# Refining a minibinder against a YprB ribonuclease H-like domain

The starting design is a helical minibinder of 67 residues, set against a bacterial YprB ribonuclease H-like domain-containing protein.

Target sequence: MAEIYLDTETQRVADEVQGGWDNIRAFGLSVAVTWDATNGFREWYEPDAGRLIGELRAFDRIVTYNGLRFDLAVLSAYGDVRELEKKSLDLLQDLKRRLGFRVSLQNLAQATLGRAKTASGLEAVKWWRSGDPALRQRVVEYCRMDVEILREIVVHGRREGFVKVPSQGRELTVYVAWGEGND

Starting design: REMTPEEKEELKQFLEDLKFEVTEEEIDELASLASGGTAEAERIIERLFRFMGEEDREDLRNMLERR

Predicted structure:
Amino acid sequence: MAEIYLDTETQRVADEVQGGWDNIRAFGLSVAVTWDATNGFREWYEPDAGRLIGELRAFDRIVTYNGLRFDLAVLSAYGDVRELEKKSLDLLQDLKRRLGFRVSLQNLAQATLGRAKTASGLEAVKWWRSGDPALRQRVVEYCRMDVEILREIVVHGRREGFVKVPSQGRELTVYVAWGEGND
Amino acid sequence: REMTPEEKEELKQFLEDLKFEVTEEEIDELASLASGGTAEAERIIERLFRFMGEEDREDLRNMLERR
């Protein structure tokens, strides 16, 4: 099974868009990062979005954190994503279904991997908007870090059969069935 | 019934993931809903709900009413 990991960052925030979260396609892609076993990390900018959608169609599974609600909606401004939705593994949605509540990628990564995130998606929007090449490079690095964390969580969950989630001062063990992956 | 620091962090991350700009003061005010709430907290929720889809509104309610 050929799978690809995806994360996106945007040009705008919900408060700046008429309709807010009901109009995510208006947020504007700033950068997407993908990882797959053949190509490794790749960076895609707004002019590349149509090519990215085409590339994603070639994979059997698209792995995201909240991509069914967010990342594919962002990309939908640039092409038809309905086929991609049908082959998505969205870890946020899967874990929410198992737990009965949402868990952030930051808290999942901390509990499962012992890794901390150093920035938020809101900071990434502000950095990109500045136009400063150095801050835009930080957006790329942040997006790449999220893809790396996402991949490490899936590797961990496949190897161990579970991930860990914080709840009420404890760590919950959540059994997962994320199937097979590349290599 | 007071939100733990962990629950506050989850609320903060939830709103930031949805690209909402909220202050620390607003997070603290929203957290007060688990302890009975205030008129200010209700106004903050009304503002956020204007820009949220129904599934996200339900998630926010569940986070706030979990205790």

The binder's first helix lies against target Trp21, Arg102, Ser104 and Gln106. The following loop crosses target Val13, Ala14 and Leu122. In the third helix, Phe51 forms a backbone hydrogen bond with target Trp21, while the fourth helix offers Glu55, Asp56 and Asp59 to a basic patch of target Arg69, Lys96 and Arg102.

All structures and outcomes here are computed, and none has been checked by experiment. Each design is compared with the parent sequence, the best found up to that point.

## Design 1

The first replacement is glutamate 21 to tryptophan. In the binder's loop, Glu21 rests on target Leu122 and forms a salt bridge with target Lys126. Predicted affinity is about the same. The tryptophan keeps the Leu122 contact but gives up the salt bridge, which suggests that this charge pair is dispensable. The parent sequence stays.

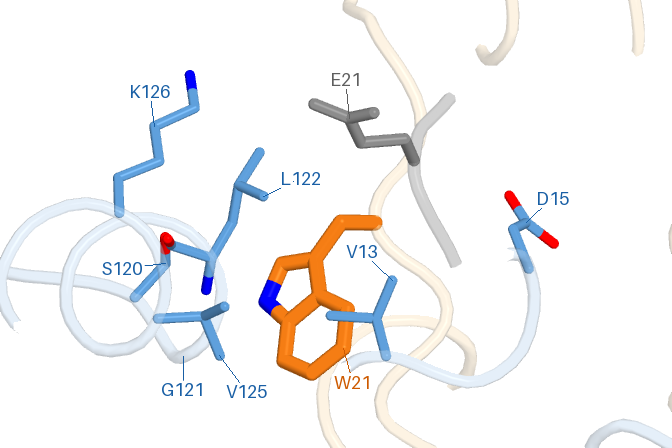
Glutamate 21 (gray) to tryptophan (orange), with target residues including Val13, Leu122 and Lys126 in blue. Each close-up shows one of several predicted models, with close polar atoms joined by dashes; the description keeps to bonds found in a majority of the models.

## Design 2

Aspartate 59 to tyrosine alters a fourth-helix residue that pairs with target Lys96 and Arg102. The design comes out behind in the prediction and is dropped. It cannot be placed reliably on the target, plausibly because a neutral ring is a poor substitute for a carboxylate between two positive charges.

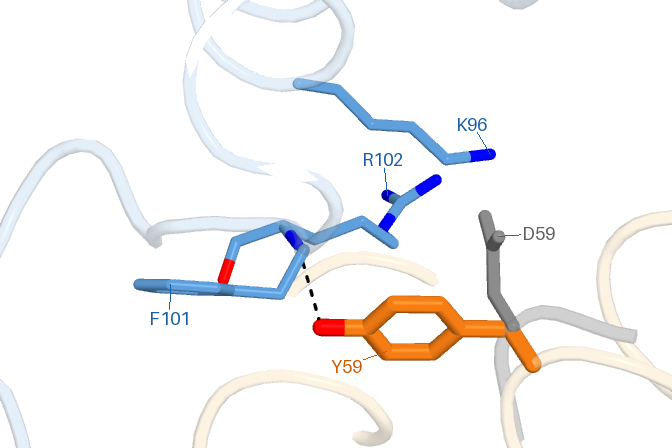
Aspartate 59 to tyrosine, beside target Lys96, Phe101 and Arg102.

## Design 3

Here aspartate 59 to tyrosine is joined by phenylalanine 51 to valine. Asp59 meets the basic patch, while Phe51 lies on target Gly20 and bonds to the Trp21 backbone. Predicted affinity is lower than for the parent sequence. Again no dependable binding mode emerges, and since the tyrosine does this alone, the valine's effect is unclear.

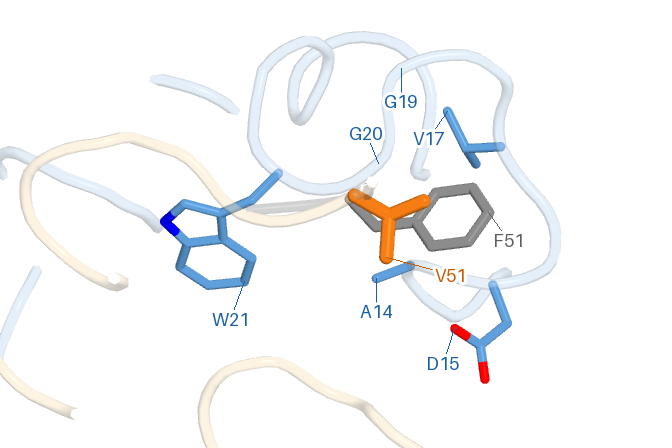
Phenylalanine 51 to valine, laid onto the earlier design's pose near target Ala14, Gly20 and Trp21.

## Design 4

This design combines glutamate 9 to glutamine in the first helix with alanine 41 to glycine in the third. Glu9 only grazes target Gln106 and Asn107, and Ala41 has no lasting contact. The pair comes out ahead in the prediction, and both replacements enter the parent sequence.

Neither new residue engages the target steadily. Binder Lys19 trades target Phe27 and Phe70 for Gly121, but the contacts do not explain the gain.

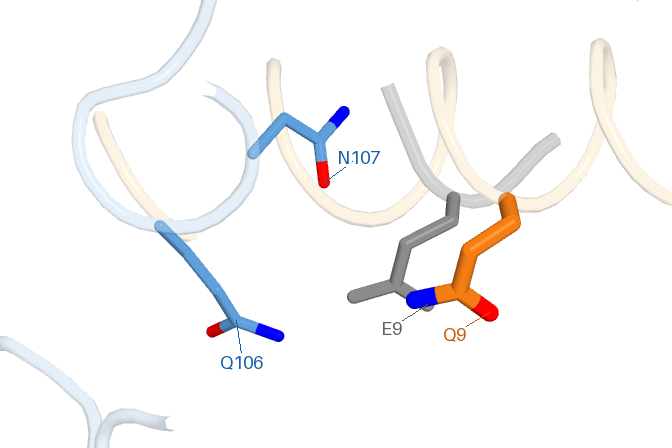
Glutamate 9 to glutamine, near target Gln106 and Asn107.

## Design 5

Methionine 3 to phenylalanine changes a loop residue near the binder's amino terminus that has no regular partner on the target. Predicted affinity is lower, so methionine stays. The phenylalanine finds no partner either. Binder Lys19 gains contact with target Phe70 and a salt bridge to target Glu9, leaving no evident reason for the decline.

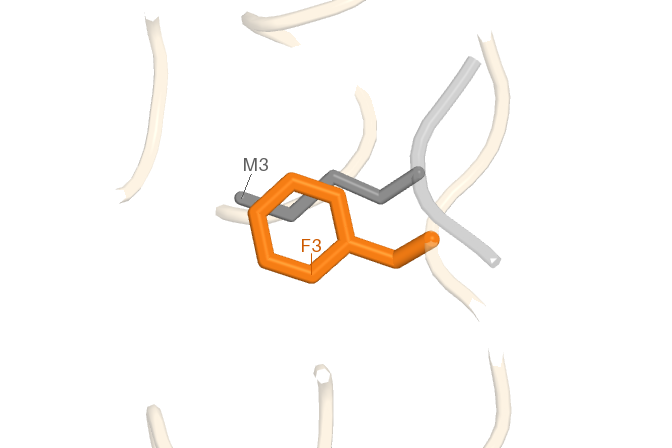
Methionine 3 to phenylalanine, with no target residue close enough to be drawn.

## Design 6

The replacements are phenylalanine 14 to threonine and lysine 19 to histidine. Phe14, in the first helix, leans on target Arg102, and Lys19, in the loop, lies along target Val13, Gly121 and Val125. In the prediction, this design falls behind the parent sequence.

Thr14 still reaches Arg102, but binder Asp56 loses its salt bridge to that arginine. His19 touches target Val13 and Phe70. The phenyl ring may help position the arginine, although either replacement could be responsible.

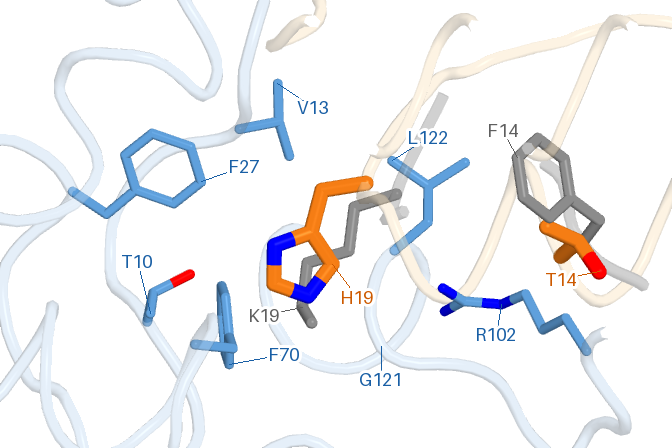
Lysine 19 to histidine and phenylalanine 14 to threonine, with target Val13, Phe70, Arg102 and Gly121.

## Design 7

Aspartate 59 to tryptophan returns to the binder residue that bridges target Lys96 and Arg102. Predicted affinity is far lower, and the binder's placement becomes uncertain. With two different aromatic residues faring poorly here, the likely requirement is a small, negatively charged side chain. Asp59 is retained.

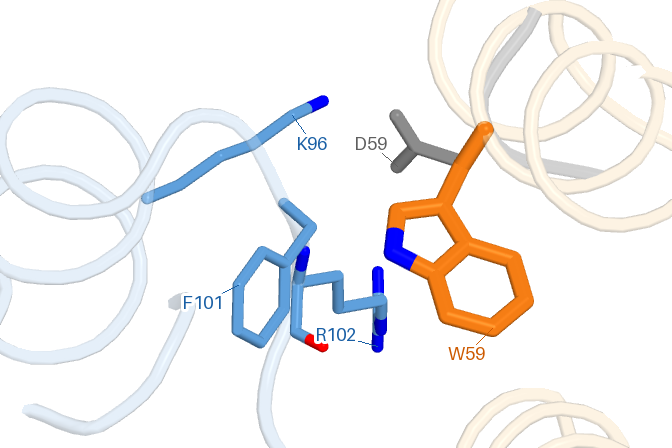
Aspartate 59 to tryptophan, laid onto the earlier design's pose beside target Lys96, Phe101 and Arg102.

## Design 8

Glutamate 10 to histidine is paired with phenylalanine 51 to tryptophan. In the parent sequence, first-helix Glu10 brushes target Asn107 and Pro166 through Gln168, while Phe51 covers target Ala14, Asp15 and Gly20. The design comes out behind in the prediction and is set aside. There is no trustworthy arrangement to inspect. The larger ring may crowd the target surface, but its effect cannot be separated from the histidine's.

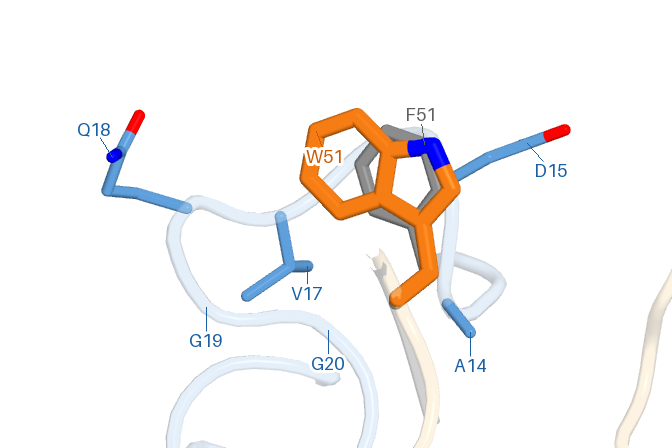
Phenylalanine 51 to tryptophan, near target Ala14, Asp15 and Gly20.

## Design 9

Phenylalanine 20 to leucine changes a loop residue that sits against target Ala14 and Trp21. Predicted affinity is far higher, and this design becomes the parent sequence.

Leu20 nestles against target Ala14 and Asp15. Its neighbor Lys19 recovers a backbone hydrogen bond with target Ala14 and contact with target Phe70, and binder Glu16 now reaches target Leu122. Leucine is still hydrophobic but less bulky, so it probably lets the loop settle where the two backbones can pair. A replacement can thus act partly through the residues around it.

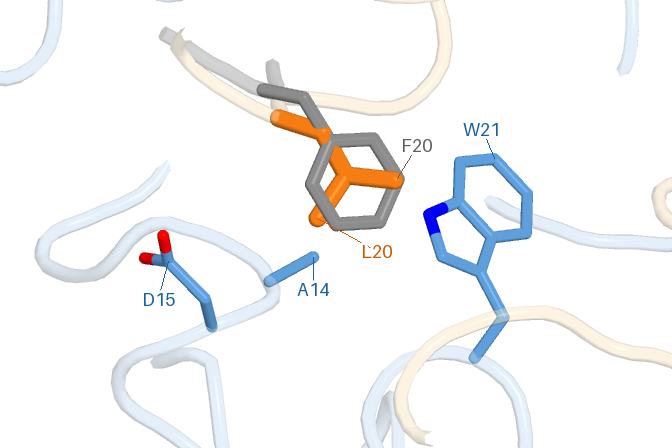
Phenylalanine 20 to leucine, with target Ala14, Asp15 and Trp21.

## Design 10

Next come leucine 20 to arginine and arginine 50 to glutamate. Leu20 contacts target Ala14 and Asp15, whereas third-helix Arg50 only skims target Gly19. The prediction puts this design far behind, and neither replacement is kept.

Arg20 forms a salt bridge with target Asp15 and touches target Trp21, but leaves Ala14. Glu50 makes no persistent contact, and binder Asp56 loses its bridge to target Arg102. The new charge pair may not repay the disturbed packing, though the charge reversal at position 50 could also contribute.

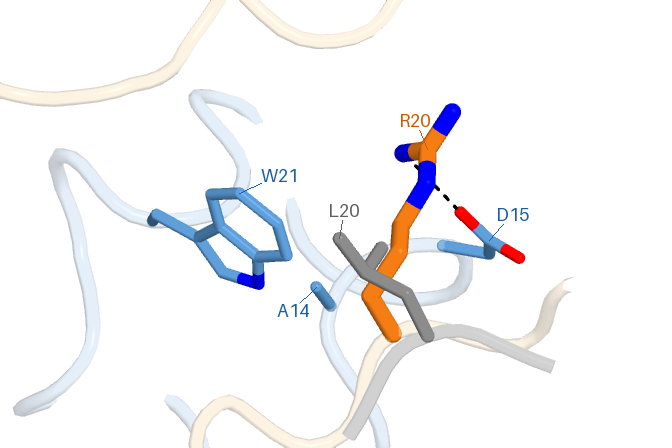
Leucine 20 to arginine, with target Ala14, Asp15 and Trp21.

## Design 11

This design carries glutamate 21 to lysine and glutamate 55 to tyrosine. Glu21 meets target Leu122 and Lys126, and Glu55 forms salt bridges with target Arg69 and Lys96. Predicted affinity is much lower, so the parent sequence stands.

The binder shifts on the target. Lys21 pairs with target Glu16 but also approaches the positive charge of target Arg129, while Tyr55 has no stable contact. Both repulsion and the lost bridges to the basic patch are plausible causes.

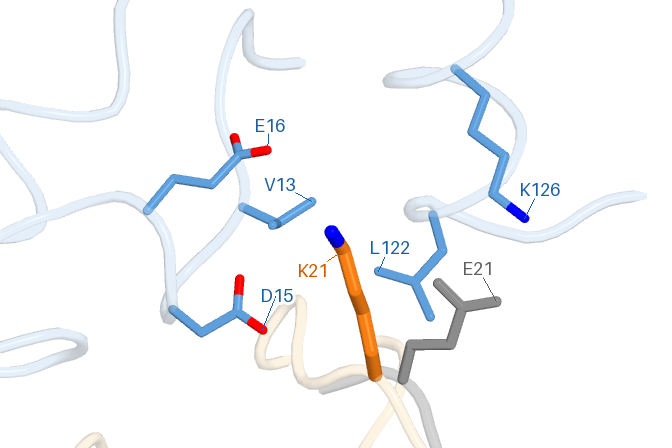
Glutamate 21 to lysine, among target Asp15, Glu16, Leu122 and Lys126.

## Design 12

Glutamate 16 to valine accompanies phenylalanine 51 to valine. Glu16, in the first helix, touches target Leu122, and Phe51 lies over target Asp15 and Gly20. The pair comes out far behind in the prediction and is discarded.

Val16 contacts target Ser120 instead. Val51 keeps the backbone bond to target Trp21 but seems too short to supply the ring's packing. Binder Lys19 and Leu20 also lose hold of target Ala14, a disturbance that could stem from either replacement.

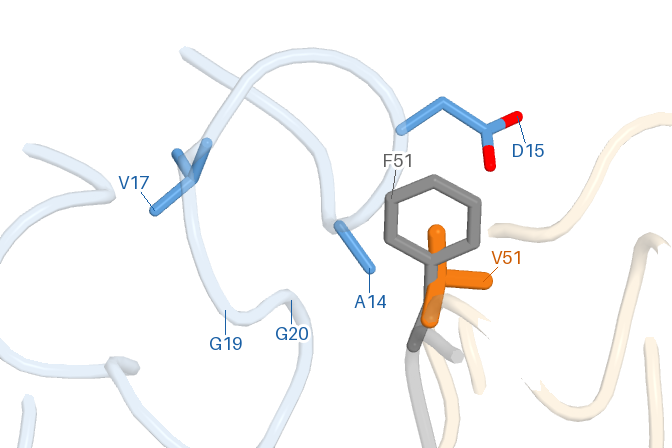
Phenylalanine 51 to valine, near target Ala14, Asp15 and Gly20.

## Design 13

Phenylalanine 51 to histidine changes only the ring that covers target Asp15 and Gly20. Predicted affinity is far lower, and Phe51 stays. His51 preserves the Asp15 contact and the backbone bond to target Trp21 but loses Gly20, and binder Glu16 leaves target Leu122. Glycine exposes a flat stretch of backbone, which a phenyl ring probably covers better than a smaller, polar imidazole.

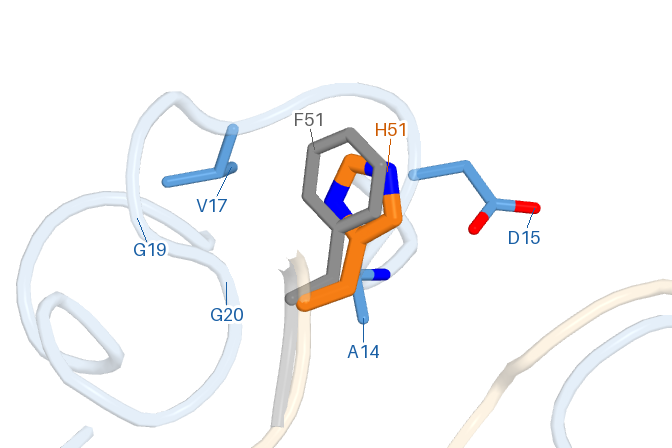
Phenylalanine 51 to histidine, near target Ala14, Asp15 and Gly20.

## Design 14

Two loop positions change, glutamate 21 to proline and glycine 53 to alanine. Glu21 touches target Leu122 and pairs with Lys126, while Gly53 is at the fringe of target Trp21, Asp22 and Arg69. Predicted affinity is higher, and both replacements pass into the parent sequence.

Pro21 gives up the salt bridge and fits against target Val13, Asp15 and Leu122, while Ala53 remains peripheral. Binder Phe51 gains packing with target Ala14, as does binder Glu55 with target Arg69. Both replacements restrict the backbone and may help hold it in shape, so neither can take sole credit.

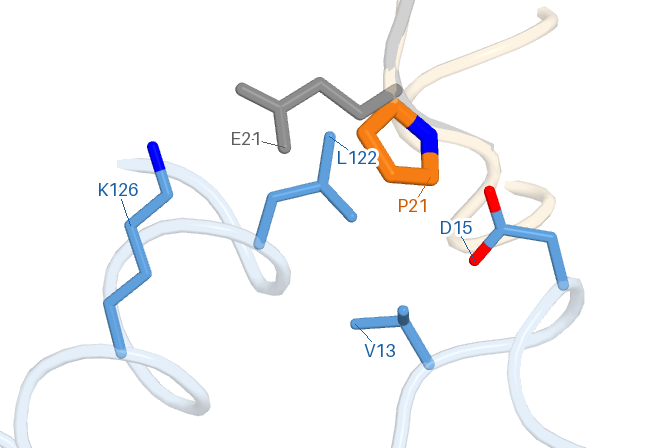
Glutamate 21 to proline, with target Val13, Asp15, Leu122 and Lys126.

## Design 15

Glutamate 16 to aspartate is combined with alanine 39 to proline. Glu16 rests on target Leu122, and third-helix Ala39 has no steady contact. The design comes out about level in the prediction and is not adopted. Asp16 still reaches Leu122 and Pro39 stays out of the interface, consistent with the lack of change.

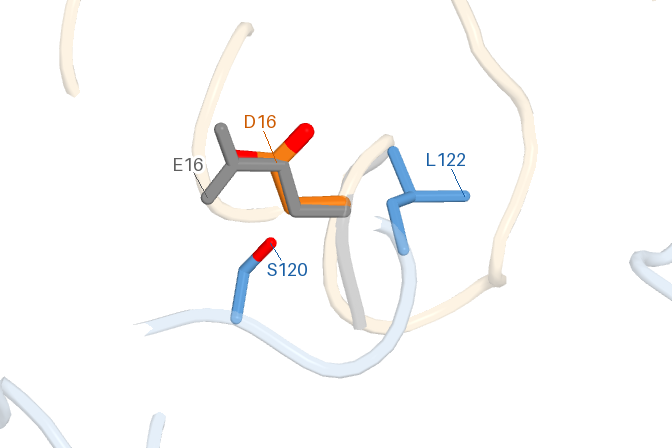
Glutamate 16 to aspartate, beside target Ser120 and Leu122.

## Design 16

The replacements are lysine 19 to asparagine and aspartate 56 to tyrosine. Lys19 lies against target Val13, Phe27 and Phe70, and Asp56 bridges target Arg69 and Arg102. Predicted affinity is far lower, leaving the parent sequence unchanged.

Asn19 keeps Val13 and the backbone bond to target Ala14 but misses both aromatic rings. Tyr56 touches target Trp21 and Arg102 without salt bridges, and binder Glu55 loses its bridge to target Lys96. Shorter reach and lost charge may both matter.

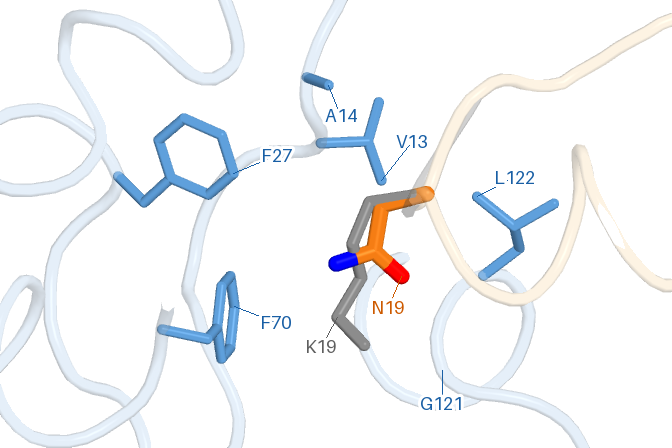
Lysine 19 to asparagine, with target Val13, Ala14, Phe27 and Phe70.

## Design 17

Glutamate 16 to isoleucine and leucine 18 to tryptophan both fall in the first helix. Glu16 contacts target Leu122, while Leu18 lies against target Trp21 and hydrogen bonds to it through its own backbone. This design comes out behind in the prediction and is not kept.

Those contacts survive, and Trp18 also reaches target Asn66 and Arg69. However, binder Leu20, Phe51 and Glu55 lose packing with target Asp15, Ala14 and Arg69, respectively. The added bulk may nudge the rest of the interface out of position.

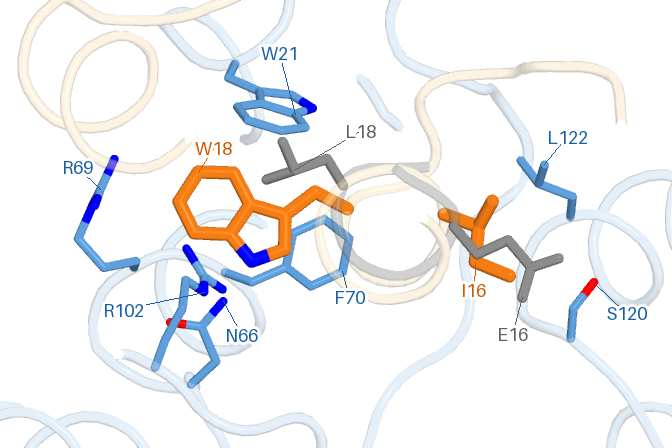
Leucine 18 to tryptophan and glutamate 16 to isoleucine, with target Trp21, Asn66, Arg69 and Leu122.

## The final design and what the target favors

Design 14 is the best overall, with a confidently modelled interface and far higher predicted affinity than the start. It carries glutamate 9 to glutamine, phenylalanine 20 to leucine, glutamate 21 to proline, alanine 41 to glycine and glycine 53 to alanine.

Final design: REMTPEEKQELKQFLEDLKLPVTEEEIDELASLASGGTAEGERIIERLFRFMAEEDREDLRNMLERR

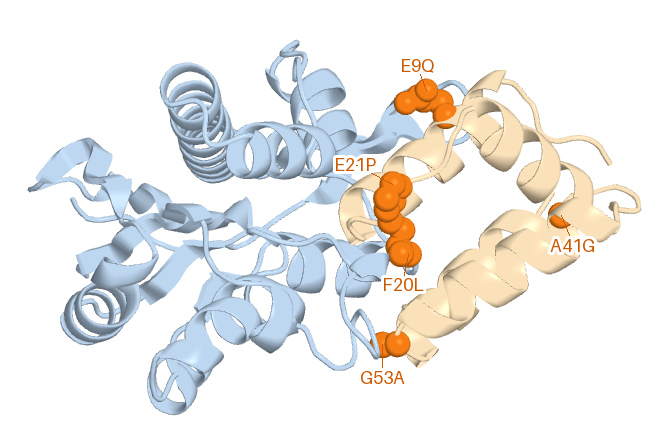
The final complex, with the target in pale blue, the binder in pale orange and side chains that differ from the start as orange spheres.

The predictions favor a binder loop that fits closely against target Val13, Ala14, Asp15 and Leu122. Leucine at binder position 20 gives the clearest gain, and proline suits position 21, at least alongside Ala53. Binder Lys19 offers a long side chain to target Phe27 and Phe70, while binder Phe14 and Leu18 cover target Arg102 and Trp21, though none of these three is varied alone.

They also favor phenylalanine at binder position 51, over target Gly20, and acidic residues at 55, 56 and 59, facing target Arg69, Lys96 and Arg102. Among the acids, the evidence is most direct for Asp59.

The changes to avoid, on these predictions, are aromatic residues in place of those acids and histidine at position 51. Paired replacements further caution against valine or tryptophan at 51, positive charges at 20 and 21, and extra bulk at 18.